# Mutating a minibinder against a Bacillota transcriptional repressor

Our target was a transcriptional repressor from Bacillota: MSGEVETKALEVDRLQLIKKLIRGKGFKLTRPRKLILEHFLESDRHLTVEEIYQRLESTKIGIATVYRNVKLFHNMGIINEILVDGVAHYELKIYSKKALHLHFQCMECDDLIDIHDKELTMDYLKLNRSIEDKMNLEIYDAKIMYIGLCEKCKDKR

We began with this 66-residue minibinder: SNEENRRKKIEMLLRWIRMTTQRLKDAIEEYANETSKKKKEEIFEEIIGIIDELVFLFEDLEEAMQ

Predicted complex (target, then binder):
């Protein structure tokens, strides 16, 4: 019950992110563009044009329209292209390893943990936006290393 | 390789062109069979949109063949 309320609040924040990404580049947020970006936001993994098309089948948006907008987003720098066995896959830039360099290193065992989570990513983006607004900056990359005790070493204390 | 990736892209585009051409054929048939003036106008707009989609795919195919 409470998880659904928090999920809907995050969806509103994610929609605002979509609007900012498109409008910041000077383009309209058309229905196909909104729907395509929402699927990227909902996915933890990279997607092909055909996978996006299949998810949008009920909308009757053609595969060429999906392809055109995916290429547009890539040219705008909103998504990354990754070739897997010669087939292009795409993901939001905010989920790429370069955009999300959140690492944790345990002080005790030196274990290195990559932090990759949708909810934490959205919180991180909100922080970055606040920094940009308050400091009048544009942030393109960040490298963050958290230092502390991992689950195993924390429990030994 | 670059040549293998280019070949795969060409094959993908040809597949999408075939899919989109079938959509065009179906829409033309629907137009021909429709009697409602309002619905015919809507189908005609759909046909024009599909043609625009085909033009985009062929432009990308031409680029990939270079």
């Amino acid at each position: 019950m409470s998880g659904e309320v928090e999920t809907k609040a995050l969806e509103v924040d994610r929609l605002q992110l979509i609007k900012k990404l498109i409008r910041g580049k000077g383009f309209k947020l058309t229905r196909p563009r909104k729907l395509i970006l929402e699927h990227f936001l909902e996915s933890d993994r990279h997607l092909t044009v055909e996978e996006i098309y299949q998810r949008l089948e009920s909308t009757k948006i053609g595969i060429a329209t999906v392809y055109r907008n995916v290429k547009l987003f890539h040219n705008m720098g909103i998504i990354n292209e990754i070739l897997v066995d010669g087939v292009a896959h795409y993901e939001l830039k905010i989920y790429s390893k370069k955009a999300l360099h959140l690492h944790f290193q345990c002080m005790e065992c030196d274990d290195l943990i990559d932090i990759h989570d949708k909810e934490l990513t959205m919180d991180y983006l909100k922080l970055n936006r606040s920094i940009e607004d308050k400091m009048n900056l544009e942030i393109y990359d960040a490298k963050i290393m958290y230092i502390g005790l991992c689950e195993k070493c924390k429990d030994k204390r | 390789s670059n040549e293998e990736n280019r070949r795969k892209k060409i094959e993908m585009l040809l597949r999408w062109i075939r899919m989109t051409t079938q959509r065009l054929k179906d829409a033309i048939e629907e137009y021909a069979n429709e009697t409602s003036k309002k619905k015919k106008e809507e189908i005609f707009e759909e046909i024009i949109g599909i043609i625009d989609e085909l033009v985009f795919l062929f432009e990308d195919l031409e680029e990939a063949m270079q």

Every structure and outcome you will meet here was predicted by computation, and none was measured.

## Lysine 9 to methionine, glutamate 53 to tyrosine

The first candidate changed both binder helices. Lys9, on the first, grazed target Tyr67; Glu53, on the second, lay against target Ala64 and hydrogen-bonded to Thr65. The modelled interaction got much weaker. No reliable pose emerged, and we could not separate the two mutations' effects.

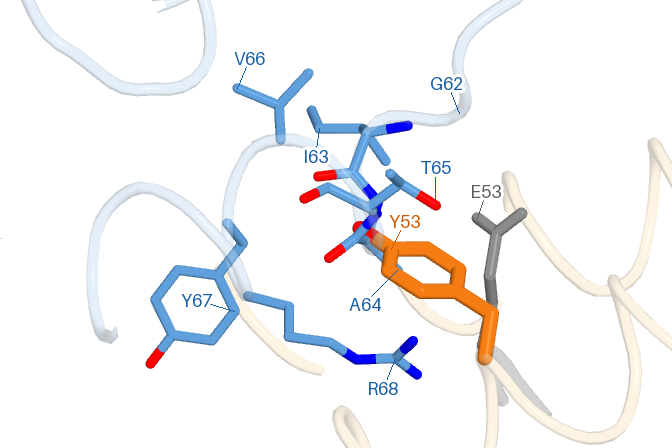
Glutamate 53 to tyrosine, overlaid on the earlier pose, with the old side chain gray, the new one orange, and target residues including Ala64 and Thr65 blue. In every panel, a dashed line is a polar contact in that particular model; a bond that most other predictions lack is treated as absent in the text.

## Glutamate 53 to asparagine, glutamate 62 to arginine

Next, binder Glu53, beside target Ala64 and Thr65, became a shorter amide, while Glu62, without steady target contact, reversed its charge. The modelled interaction got stronger, making this candidate the incumbent, our best so far.

Asn53 kept both contacts and added a hydrogen bond to target Arg68, while binder Arg23 gained contacts with the target's Lys60–Gly62 loop. Arg62 found no steady partner, so asparagine seemed the likelier contributor, though neither mutation was tested alone.

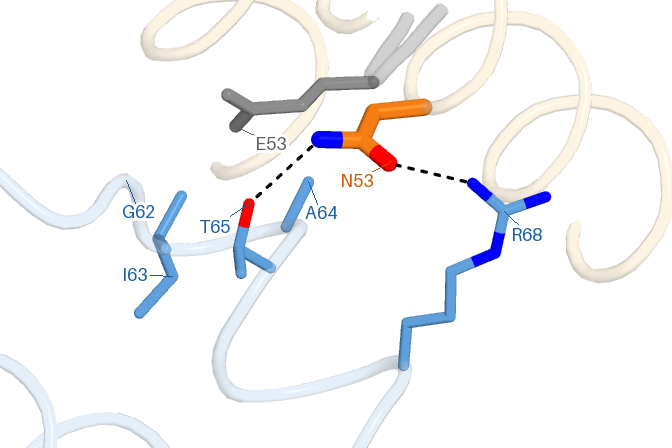
Glutamate 53 to asparagine, with target Ala64, Thr65 and Arg68.

## Lysine 9 to arginine, aspartate 60 to serine

Both replaced binder residues met target Tyr67: Lys9 faintly, Asp60 through packing and a hydrogen bond. Asp60 also formed a salt bridge with target Lys71. This pair weakened the modelled interaction sharply. Arg9 made no steady contact, and Ser60 held Tyr67 but lost the bridge, plausibly part of the cost.

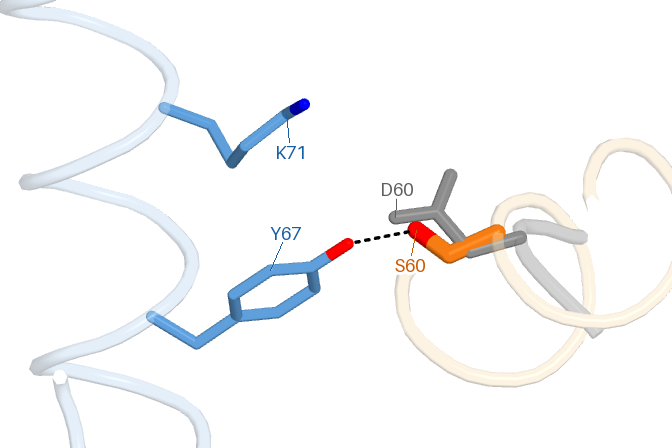
Aspartate 60 to serine, with target Tyr67 and Lys71.

## Arginine 23 to tyrosine

Binder Arg23 hydrogen-bonded to the backbone of target Lys60 and rested against Gly62. With tyrosine there, the modelled interaction got weaker. The ring kept Gly62 but hydrogen-bonded to target Tyr53 instead. Perhaps flexible arginine was better at reaching the loop's backbone.

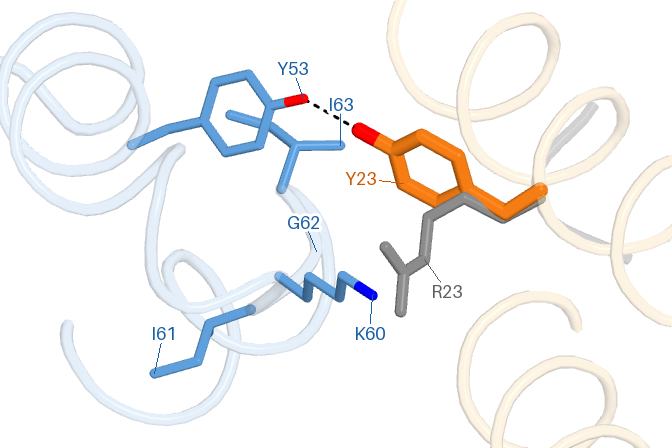
Arginine 23 to tyrosine, with target Tyr53, Lys60 and Gly62.

## Threonine 20 to valine

Here a methyl replaced the hydroxyl of binder Thr20, which only brushed target Ile63 and Ala64. The result was a far weaker modelled interaction. Valine brushed the same residues, but binder Arg23 lost its loop contacts, suggesting an indirect effect.

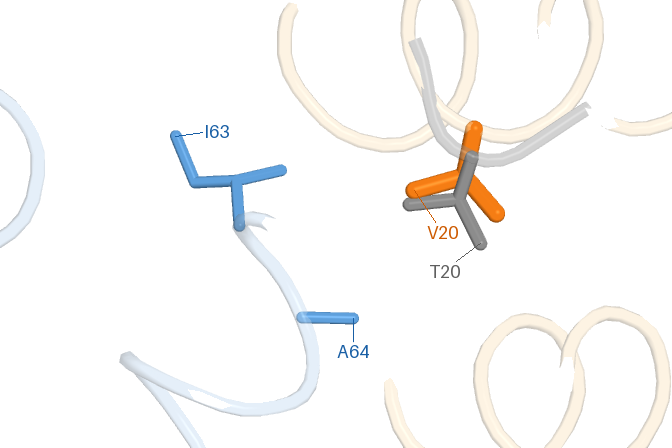
Threonine 20 to valine, with target Ile63 and Ala64.

## Phenylalanine 56 to glutamine

The ring of binder Phe56 lay against target Tyr67, Arg68 and Lys71. Exchanging it for glutamine left the modelled interaction much weaker. Gln56 held no steady contact, probably because a polar amide could not replace that broad, nonpolar face.

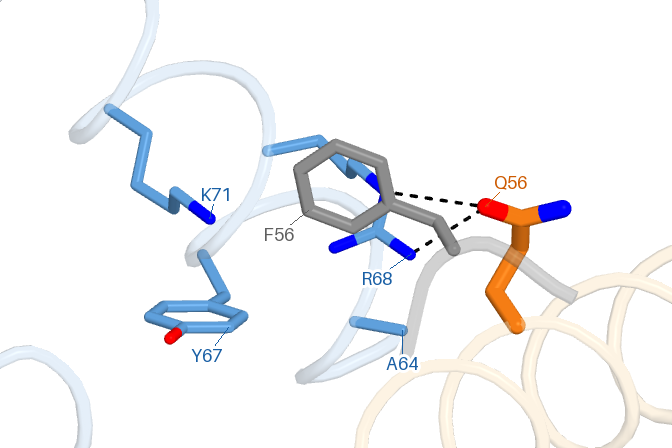
Phenylalanine 56 to glutamine, with target Tyr67, Arg68 and Lys71.

## Arginine 23 to leucine, asparagine 53 to lysine

This candidate replaced binder Arg23, which held the target's loop, and Asn53, which met target Ala64, Thr65 and Arg68. The modelled interaction weakened greatly, leaving no dependable pose. Leucine's side chain could not hydrogen-bond, and lysine brought positive charge near Arg68; either might have hurt.

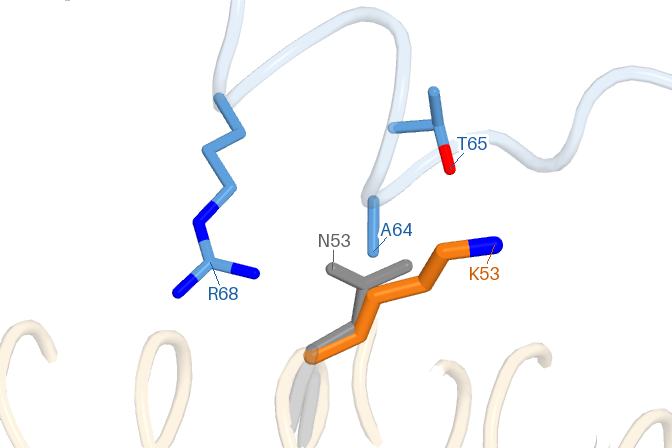
Asparagine 53 to lysine, overlaid on the earlier pose beside target Ala64, Thr65 and Arg68.

## Asparagine 53 to histidine

What about histidine in place of binder Asn53, the hydrogen-bond partner of target Thr65 and Arg68? The modelled interaction became far weaker, and the binder could not be placed confidently. Possibly the ring could not reproduce the amide's bonding geometry.

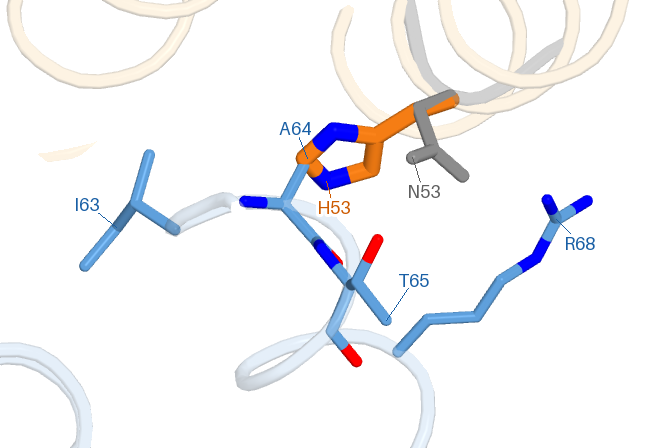
Asparagine 53 to histidine, overlaid on the earlier pose beside target Thr65 and Arg68.

## Aspartate 60 to glutamate

This mutation lengthened binder Asp60, the partner of target Tyr67 and Lys71, by one carbon. The modelled interaction strengthened, and we had a new incumbent.

Glu60 kept the Tyr67 contacts and the salt bridge, and also packed against Lys71, so extra reach probably helped. Elsewhere, binder Phe56 let go of Lys71, and binder Asp52 gained a backbone hydrogen bond to target Arg68.

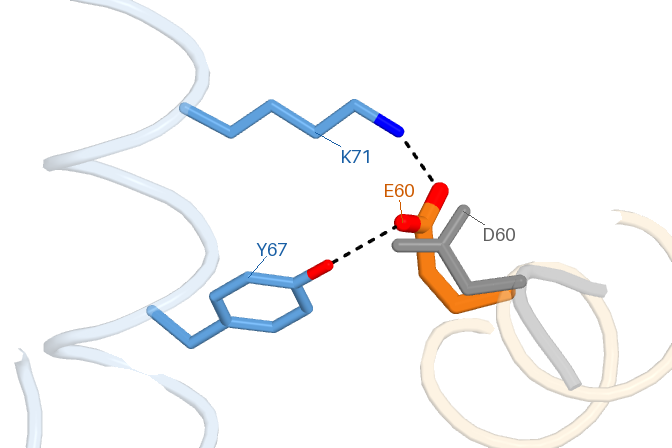
Aspartate 60 to glutamate, with target Tyr67 and Lys71.

## Lysine 9 to tyrosine

Binder Lys9 only skimmed target Tyr67. Tyrosine in its place gave a much weaker modelled interaction and no trustworthy pose. So faint a contact did not explain that loss.

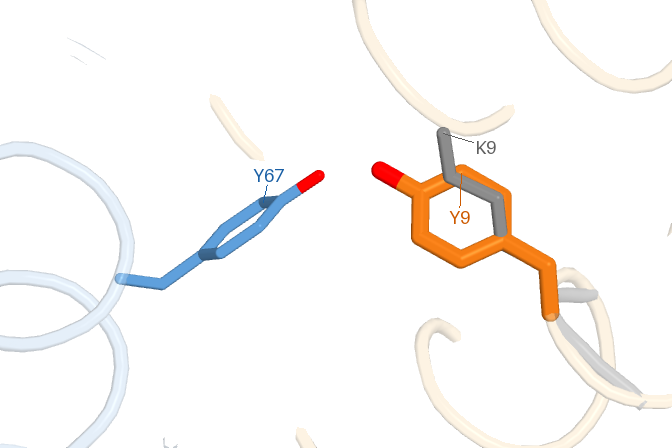
Lysine 9 to tyrosine, overlaid on the earlier pose beside target Tyr67.

## Leucine 13 to lysine, leucine 57 to alanine

Both binder leucines pressed against target Tyr67, and Leu57 also met Ala64. When they changed together, the modelled interaction got far weaker, with no settled pose. Adding charge and removing bulk may each have disrupted this hydrophobic patch.

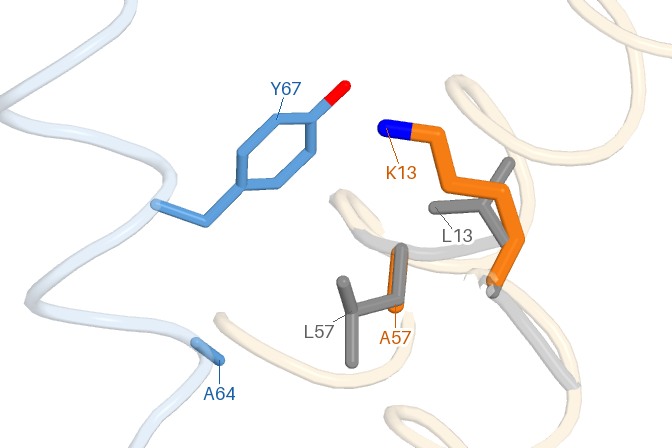
Leucine 13 to lysine and leucine 57 to alanine, overlaid on the earlier pose beside target Ala64 and Tyr67.

## Tryptophan 16 to tyrosine

Binder Trp16 covered target Val49, Glu50, Ile63 and Tyr67, and hydrogen-bonded to Glu50. With tyrosine, the modelled interaction grew stronger, and this candidate became the incumbent.

Tyr16 kept the packing without the hydrogen bond. Binder Met12 now reached Tyr67, while binder Asp52 lost its backbone bond to target Arg68. The smaller ring may have let the surfaces settle together better.

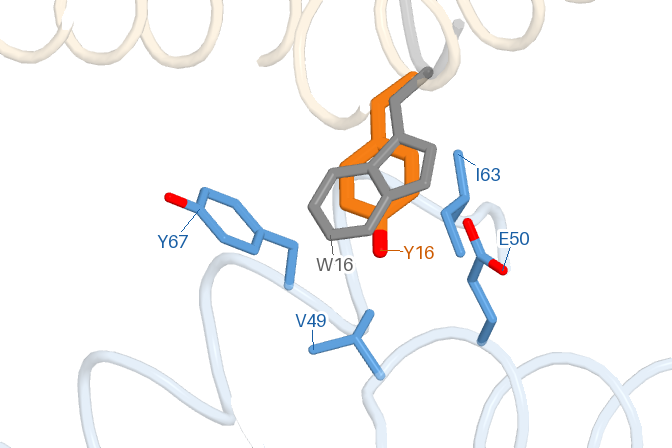
Tryptophan 16 to tyrosine, with target Val49, Glu50, Ile63 and Tyr67.

## Asparagine 5 to isoleucine, tyrosine 16 to aspartate

Binder Asn5 grazed target Leu83 and Gly86, while Tyr16 covered the patch we just met. Replacing both made the modelled interaction much weaker and the pose uncertain. Aspartate probably sacrificed packing and repelled target Glu50, although isoleucine could also have contributed.

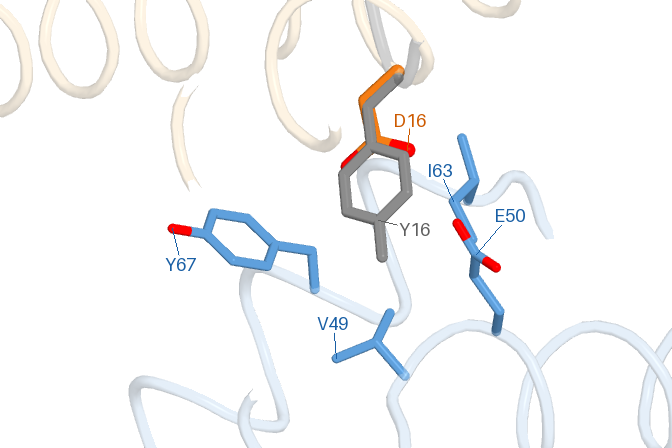
Tyrosine 16 to aspartate, overlaid on the earlier pose beside target Val49, Glu50, Ile63 and Tyr67.

## Aspartate 52 to tyrosine

Binder Asp52 formed a salt bridge with target Arg68. On its change to tyrosine, the modelled interaction weakened steeply. Tyr52 found no steady partner, and binder Glu60 stopped packing against target Lys71. Losing the charge pair was the likely cause.

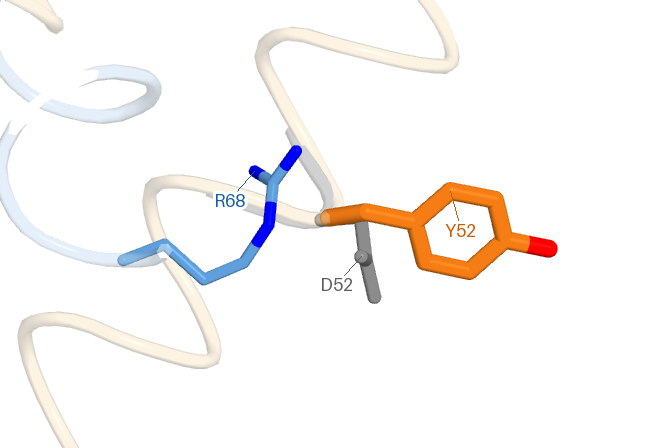
Aspartate 52 to tyrosine, with target Arg68.

## Phenylalanine 56 to glutamate

An acid next replaced binder Phe56, which leaned on target Tyr67 and Arg68. The modelled interaction came out far weaker. Glu56 touched Arg68 and formed a salt bridge with it, but left Tyr67, and binder Asp52 lost its own bridge. Apparently the candidate gave up aromatic packing merely to relocate a charge pair.

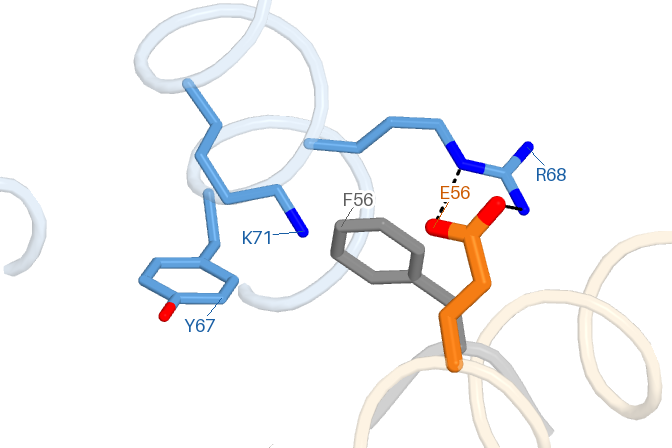
Phenylalanine 56 to glutamate, with target Tyr67, Arg68 and Lys71.

## Asparagine 53 to threonine

Binder Asn53 still touched target Ala64 and hydrogen-bonded to Thr65 and Arg68. Threonine made the modelled interaction much weaker, with no reliable placement. Though polar, its short, branched side chain perhaps could not span both hydrogen-bond partners.

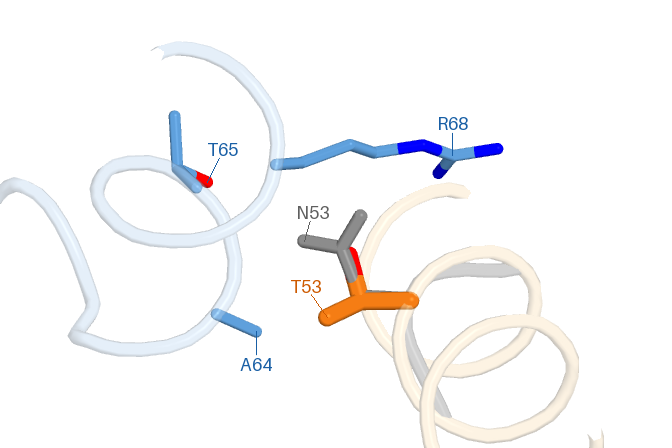
Asparagine 53 to threonine, overlaid on the earlier pose beside target Ala64, Thr65 and Arg68.

## Asparagine 5 to leucine, asparagine 53 to tyrosine

Two binder asparagines changed here: Asn5, lightly touching target Leu83 and Gly86, and Asn53, bonded to target Thr65 and Arg68. A far weaker modelled interaction followed, without a convincing pose. Losing the amide at 53 was a plausible cause, but leucine's share remained unknown.

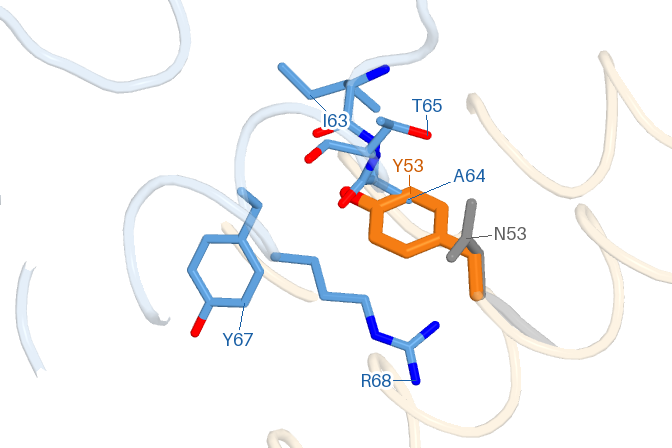
Asparagine 53 to tyrosine, overlaid on the earlier pose beside target Ala64, Thr65 and Arg68.

## What the predictions favored

The best design carried tryptophan 16 to tyrosine, glutamate 53 to asparagine, aspartate 60 to glutamate and glutamate 62 to arginine. Its modelled interaction was far stronger than the starting design's, and its interface was confidently predicted.

Its sequence was: SNEENRRKKIEMLLRYIRMTTQRLKDAIEEYANETSKKKKEEIFEEIIGIIDNLVFLFEELREAMQ

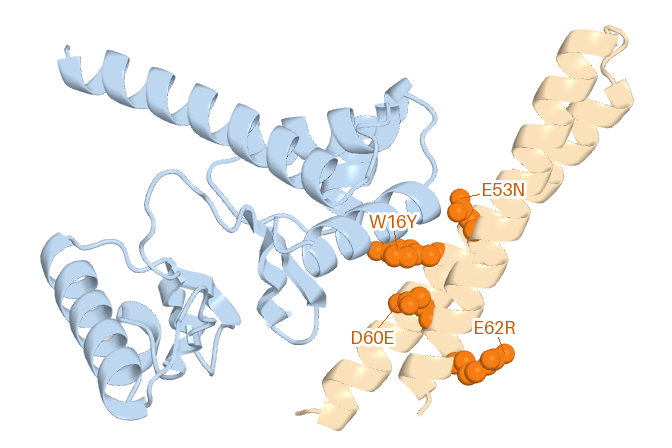
The whole final complex, with the target pale blue, the binder pale orange and the mutated side chains as orange spheres.

So what did this target want? The predictions favored nonpolar packing around its Tyr67, supplied by binder Met12, Leu13, Tyr16, Phe56 and Leu57, with Met19 covering target Tyr53 and Ile63. Aromatic rings suited binder positions 16 and 56, and tyrosine outperformed tryptophan at 16.

Around that core, they favored well-matched polar partners on the binder: aspartate at 52 for target Arg68, asparagine at 53 for Thr65 and Arg68, glutamate at 60 for Tyr67 and Lys71, and arginine at 23 for the Lys60 backbone. Binder Lys8 and Arg15 paired with target Asp85 and Glu50, though neither was varied.

They argued against trading core residues for charged or small polar ones, removing those acids, or putting rings, lysine or threonine at 53. They also favored keeping binder Lys9 and Thr20, where single mutations proved costly even though both residues had scarcely touched the target.